The target is a CO dehydrogenase flavoprotein C-terminal domain-containing protein from unclassified Acidobacteriota, possibly just one domain of it.

Target sequence: MGGRLCYAVYPGDAAPALMTLDAKVKLATPSGLKELTIEQLVPGDMMVDGRIQSHVVRFNEIMTEIVVPPPRAGFKASFEKLRPRGVWDFAMASASLGLQLRDKTIEDARVVFGGIAGRPWRERSVEEFLKGKTLTTELAVQAPSNALGNAAPLKYNATKIDMAKGLLASGLTKLASV

Starting minibinder sequence: GKYIKYNLKIRFLGGEPDDDIIEIIVEDLIDDFKRSIASDNDLKFDYVFEVGSDNGITVEIDVEQELKR

Backbone model:
């Protein structure tokens, strides 16, 4: 590569949490500033500048700013991850949860998994399961059965799927305990 | 060695979030940067971040080329 700036800085591990917070990213490009959602920034594997990568940042572009909008009152988040260090060379698994609560009722839910796909994986099926329900530890235990169930093992190994489901339950349990 | 400075601003509109949220995001971003340079063993980096008065975080990443072993 032609310069000292050939290393792209982009949210990979950070993407699920930022996506849950509805963040946007500003890129400095030769033609000016671009603003992207996390989903637009990390859409999954594609050809960029002659290389396969999971994000859209070109080698002549730089992420300069991340903007996190104000949450509405009652928004609670939990960012769960499992990272075996030093011993294993496995990819990390993560679950980023955002619940819009009125008292204990879930008005809206955002559930984004990391490490199980080539992009942050938003799981709408579990979001719809949670919506309208009372947040309890019993609900947290039930939620994984509504996630990642549609032939997902062929895209991910079964161990990562079990990890992601466990992180979902753990994160919901934490949010129920506040 | 040579020195490259990179500044990233993280702005939280509507107020400062909990410290643990900030720490998680910053740690994950630093790990993402480390992963981006991991294939070049000649590079070493350090970082500093500070919480600004406008509920922003500035992360400065210094990259230095090291001699190969």
């Amino acid at each position: 590569m032609g310069g000292r700036l050939c290393y792209a800085v982009y949210p990979g591990d950070a993407a699920p949490a930022l996506m849950t917070l509805d963040a946007k990213v500003k890129l400095a490009t030769p033609s000016g500033l671009k603003e992207l959602t996390i989903e637009q920034l990390v859409p999954g594997d594609m050809m960029v500048d002659g290389r396969i990568q999971s994000h859209v940042v070109r080698f002549n572009e730089i992420m300069t700013e991340i903007v996190v909008p104000p949450p509405r009152a009652g928004f609670k988040a939990s960012f769960e991850k499992l990272r075996p260090r030093g011993v294993w060379d496995f990819a990390m698994a993560s679950a980023s949860l955002g619940l819009q609560l009125r008292d204990k009722t879930i008005e809206d839910a955002r559930v984004v998994f990391g490490g199980i796909a080539g992009r942050p994986w938003r799981e709408r099926s579990v979001e719809e399961f949670l919506k309208g329900k009372t947040l309890t530890t019993e609900l947290a235990v039930q939620a994984p059965s509504n996630a990642l169930g549609n032939a997902a093992p062929l895209k991910y190994n079964a161990t990562k799927i079990d990890m992601a489901k466990g992180l979902l339950a753990s994160g919901l349990t934490k949010l129920a305990s506040v | 060695g040579k020195y490259i400075k990179y500044n990233l601003k993280i702005r939280f509109l509507g107020g400062e979030p909990d410290d643990d949220i900030i720490e998680i995001i910053v740690e994950d971003l630093i790990d993402d940067f480390k992963r981006s340079i991991a294939s070049d063993n000649d590079l070493k980096f350090d970082y500093v971040f500070e919480v600004g008065s406008d509920n922003g975080i500035t992360v400065e990443i210094d990259v230095e080329q090291e001699l190969k072993r």

All structures and effects described here are computed predictions for the binding interface, not measurements.

The first variant changes aspartate 28 to asparagine and arginine 35 to lysine. Neither it nor the parent sequence is predicted to be the better binder. In the binder's helix, Asn28 trades salt bridges with the target's Lys81 and Arg83 for a hydrogen bond to Lys81 and contact with Phe79. Lys35 still pairs with the target's Asp13. The binder's Asp31 gains a salt bridge to Lys81, which may compensate.

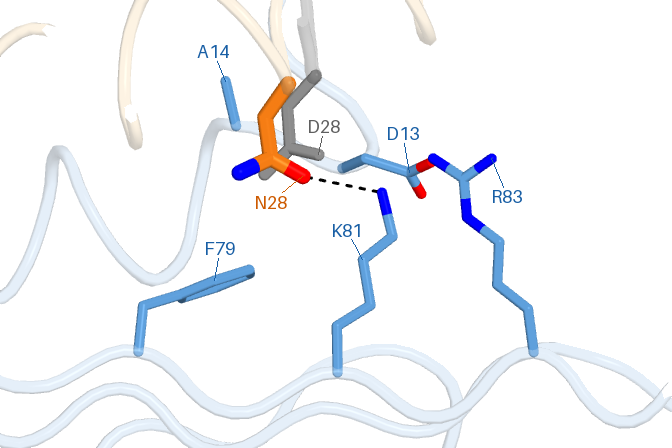
Aspartate 28 to asparagine near the target's Asp13, Phe79, Lys81 and Arg83, with the old side chain gray, the new one orange and target residues blue. The close-ups each come from a single predicted structure, whose polar contacts are dashed; a bond that most other predictions lack is treated as absent in the text.

With lysine 9 changed to aspartate and aspartate 28 to valine, predicted binding is greatly weakened relative to the parent sequence. No reliable complex emerges. The binder's Lys9 normally forms backbone hydrogen bonds with the target's Thr64 and Ile66 and lies against Glu65. Aspartate suits strands poorly and could repel Glu65, while valine cannot form Asp28's salt bridges, but either mutation could be responsible.

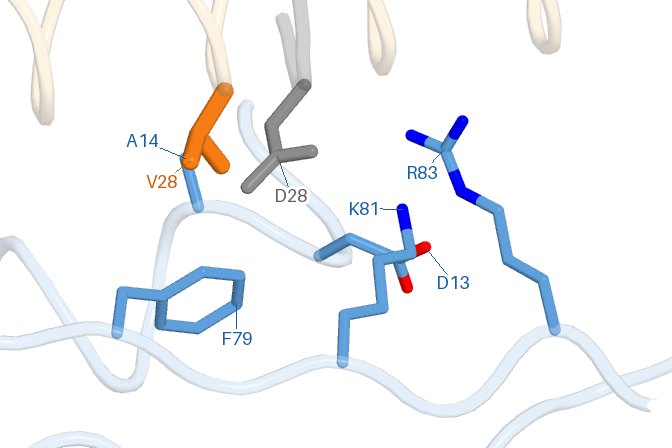
Aspartate 28 to valine beside the target's Asp13, Ala14, Lys81 and Arg83.

Here isoleucine 4 to glutamate is examined. Predicted binding is unaffected. Ile4, in the binder's first strand, touches the target's Arg4 and Leu5. Glutamate keeps only the Leu5 contact and forms no salt bridge with the arginine, so a nearby opposite charge need not become a partner.

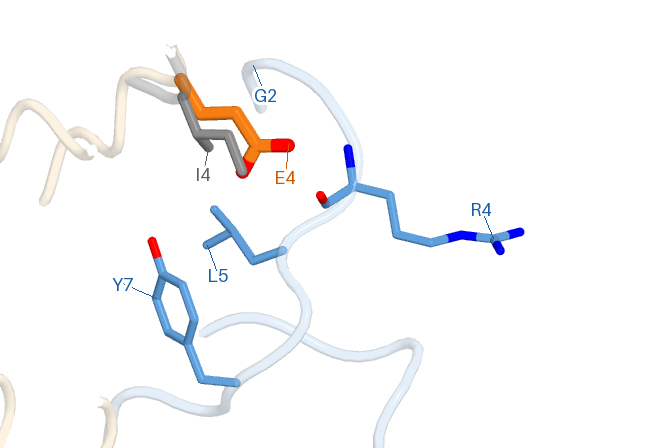
Isoleucine 4 to glutamate near the target's Arg4 and Leu5.

For the variant changing isoleucine 10 to arginine and serine 36 to isoleucine, expected binding strength falls sharply. The binder cannot be placed reliably. In the parent sequence, Ile10 rests against the target's Ile66, and Ser36 hydrogen-bonds to the backbone of the target's Ala8. Putting charge into a hydrophobic contact could be costly, as could replacing a small polar group with a bulky nonpolar one.

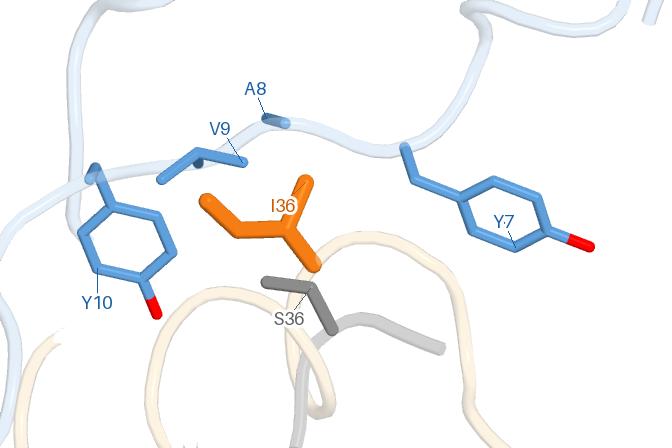
Serine 36 to isoleucine, overlaid on the parent's pose beside the target's Tyr7, Ala8 and Val9.

Between the parent sequence and the leucine 29 to valine variant, the better predicted binder is the variant. Leu29 reaches from the helix to the target's Pro11, Ala14 and Ile66, whereas valine only grazes the last two. The binder's Ile25 gains contacts with the target's Ala17 and Leu21, although its Ile37 and Leu43 leave the target's Tyr7. The shorter side chain may let the helix settle more favorably. This variant becomes the parent sequence.

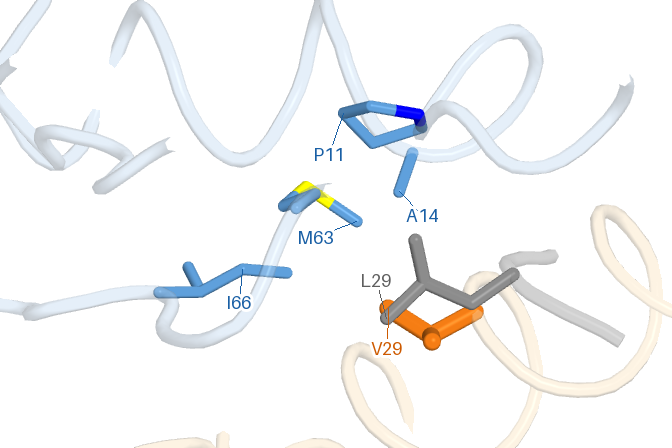
Leucine 29 to valine among the target's Pro11, Ala14, Met63 and Ile66.

Changing phenylalanine 12 to valine and valine 63 to leucine weakens predicted binding relative to the parent sequence. The binder's residue 12 still meets the target's Val68, but its Ile25 loses the target's Ala17. Binder position 63, in the third strand, has no lasting target contact in either form. Losing the aromatic ring may loosen packing, though an effect of Leu63 on the fold is also possible.

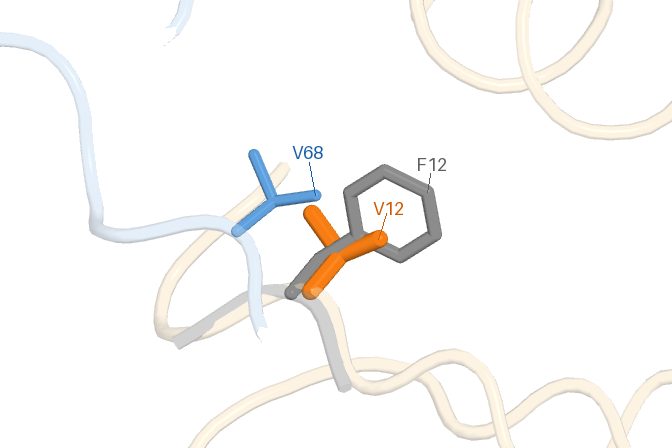
Phenylalanine 12 to valine next to the target's Val68.

The next variant changes isoleucine 37 to tyrosine. Modelled binding is unaffected. Ile37, in the loop after the helix, now touches the target's Leu5. Tyrosine keeps that contact, hydrogen-bonds to the Leu5 backbone and reaches the target's Ala8 and Val9. The binder's Asp31 also pairs with the target's Arg83. Added contacts do not necessarily improve a prediction, and the parent sequence stays.

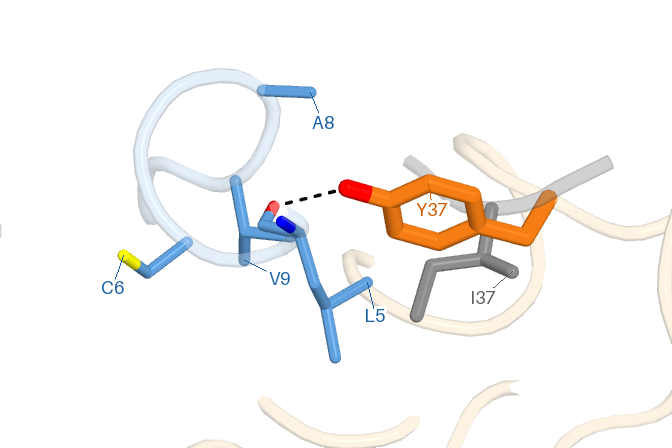
Isoleucine 37 to tyrosine beside the target's Leu5, Ala8 and Val9.

For the aspartate 42 to serine variant, predicted binding strength holds steady. Neither side chain engages the target consistently from this binder loop, so the charge appears dispensable. The bridge from the binder's Asp31 to the target's Arg83 appears here too, again without evident benefit.

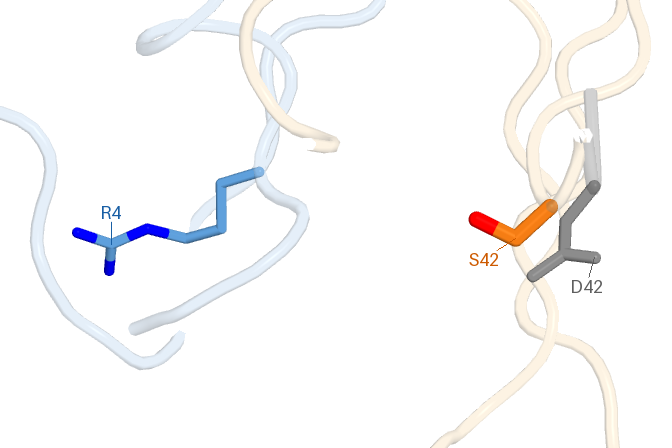
Aspartate 42 to serine near the target's Arg4.

A variant changing phenylalanine 33 to isoleucine and serine 39 to asparagine is predicted to bind better than the parent sequence. Phe33, in the helix, presses against the target's Val9, which isoleucine only brushes. Loop position 39 stays clear of the target. The binder's Ser36 gains a backbone hydrogen bond with the target's Tyr7, and its Ala38 meets the target's Cys6. Less bulk may let the helix end approach this target loop, but neither mutation is tested alone. Both enter the parent sequence.

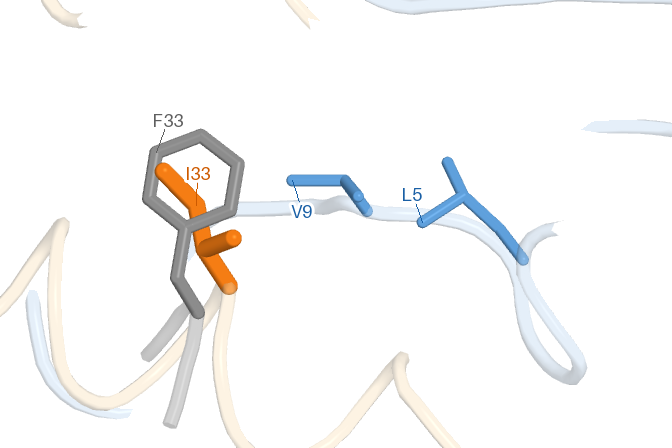
Phenylalanine 33 to isoleucine near the target's Leu5 and Val9.

Changing isoleucine 4 to valine leaves predicted binding unchanged relative to the parent sequence. The side chain's contact shifts from the target's Gly3 to Arg4, and the binder's Ala38 loses the target's Cys6. Together with the glutamate result, this suggests a permissive position.

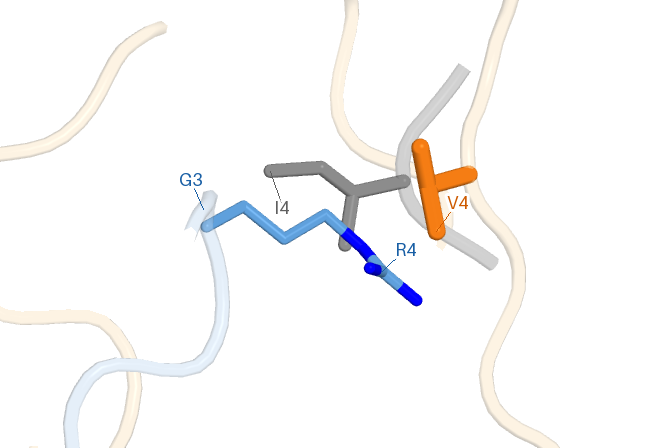
Isoleucine 4 to valine beside the target's Gly3 and Arg4.

Here lysine 9 to tyrosine is examined. Binding is expected to be unaffected. Tyrosine suits strands and preserves the backbone hydrogen bonds to the target's Thr64 and Ile66. The pairing evidently needs no positive charge here, so losing that charge is unlikely by itself to explain the earlier variant containing Asp9.

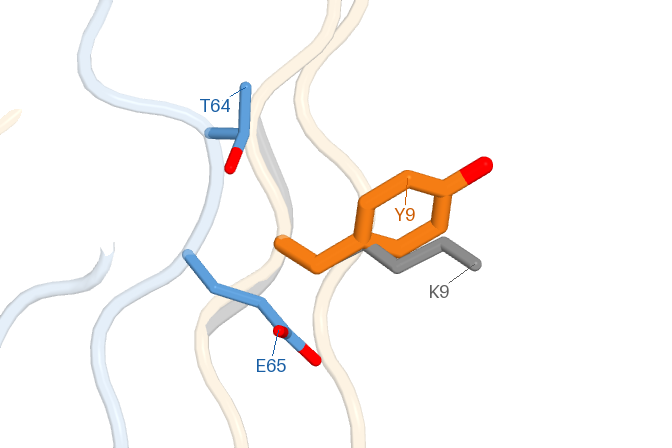
Lysine 9 to tyrosine alongside the target's Thr64 and Glu65.

For the isoleucine 30 to valine variant, predicted binding strength grows. Neither residue at this helix position makes lasting contact with the target, and the only contact change is that the binder's Ile25 leaves the target's Phe79. The contacts do not explain the gain, which might come from packing within the binder. The mutation joins the parent sequence.

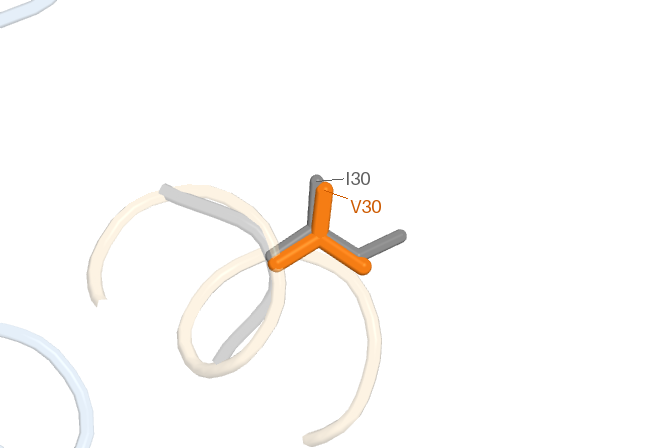
Isoleucine 30 to valine, with no target residue close enough to draw.

Comparing the parent sequence with a variant changing isoleucine 24 to serine and aspartate 28 to leucine, the prediction favors neither. Ser24 still touches the target's Phe79. Leu28 gives up the salt bridges but lies against the target's Asp13, Ala14 and Lys81. The binder's Ile21 moves from the target's Phe79 to Leu21 and Ala77, while its Ile25 regains Phe79. Nonpolar packing may offset the lost charge pairing.

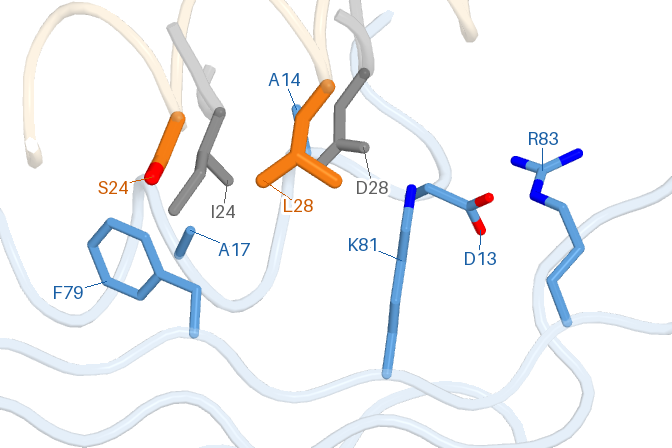
Aspartate 28 to leucine and isoleucine 24 to serine near the target's Asp13, Ala14, Phe79 and Lys81.

Changing aspartate 40 to phenylalanine leaves modelled binding unchanged relative to the parent sequence. Neither residue has a steady target partner from this binder loop, so the aromatic ring apparently finds no surface to cover.

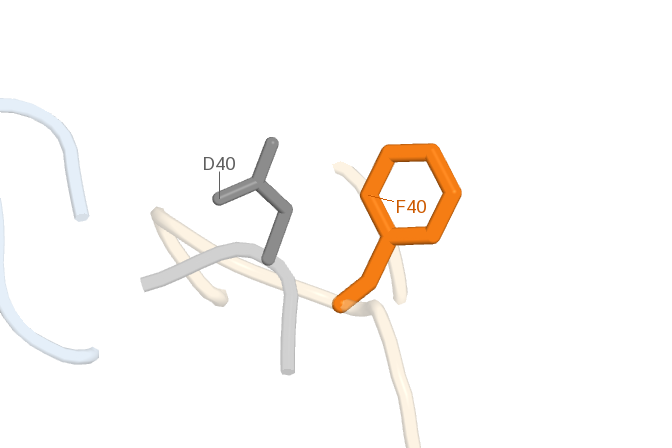
Aspartate 40 to phenylalanine, with no target residue close enough to draw.

The next variant changes isoleucine 10 to threonine and leucine 13 to phenylalanine. Predicted binding is greatly diminished. No dependable arrangement of the complex is found. In the parent sequence, Ile10 contacts the target's Ile66, while Leu13 nestles against the target's Val67, Pro69 and Pro70 and forms a backbone hydrogen bond with Val68. Threonine offers less hydrophobic surface, and phenylalanine may crowd the prolines. Both variants altering Ile10 fare badly, which suggests it matters, though each carries another mutation.

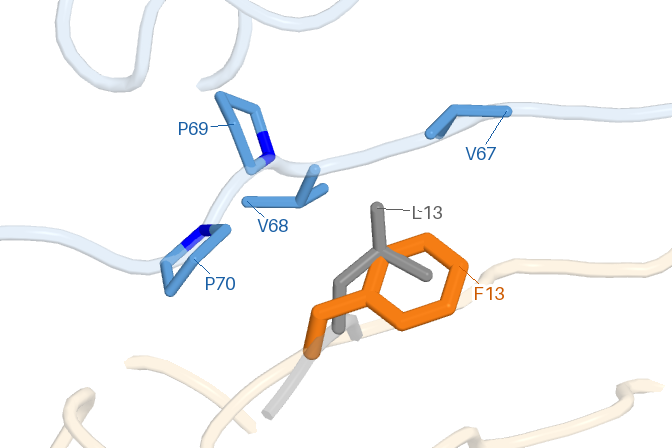
Leucine 13 to phenylalanine beside the target's Val67, Val68, Pro69 and Pro70.

The best design overall carries leucine 29 to valine, isoleucine 30 to valine, phenylalanine 33 to isoleucine and serine 39 to asparagine. It is predicted to bind far better than the starting design, with a confidently modelled interface.

Final sequence: GKYIKYNLKIRFLGGEPDDDIIEIIVEDVVDDIKRSIANDNDLKFDYVFEVGSDNGITVEIDVEQELKR

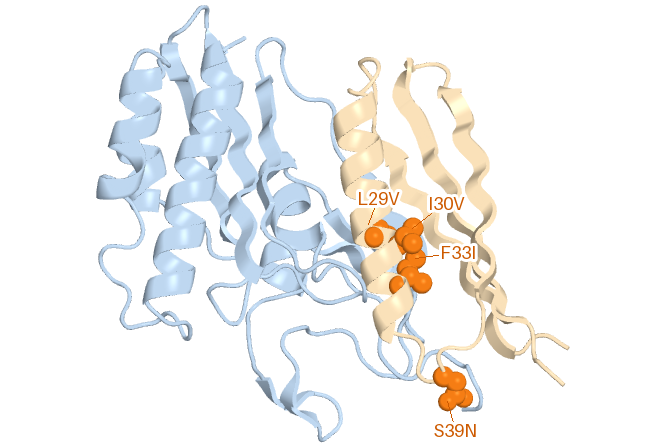
The whole final complex, with the target pale blue, the binder pale orange and side chains that differ from the start as orange spheres.

The predictions favor a binder strand that pairs with the target's backbone from Thr64 to Val68, through binder residues 9, 11 and 13. Hydrophobic side chains line this pairing: the binder's Tyr6 and Leu8 lie near the target's Ile62 to Ile66, Ile10 meets Ile66, Phe12 meets Val68, and Leu13 fits by the prolines. Position 9 accepts lysine or tyrosine.

Along the binder's helix, Ile21, Ile24 and Ile25 cover the target's Phe79, Ala17, Leu18 and Leu21. Modest aliphatic side chains are favored at 29 and 30, and at 33 in combination with Asn39. Polar residues complete the interface: the binder's Asp32 and small Ser36 hydrogen-bond to the backbone of the target's Cys6 to Ala14 stretch, and a positive residue at 35 pairs with the target's Asp13. The binder's Asp28 bridges to the target's Lys81 and Arg83, although variants with asparagine or leucine there hold level.

Changes at binder positions 4, 37, 40 and 42 bring no predicted gain. The predictions disfavor Asp9 with Val28, Arg10 with Ile36, Thr10 with Phe13 and, less severely, Val12 with Leu63. Each pair alters the segment running along the target's strand, so the cautious course is to preserve that segment and adjust how the helix fits beside it.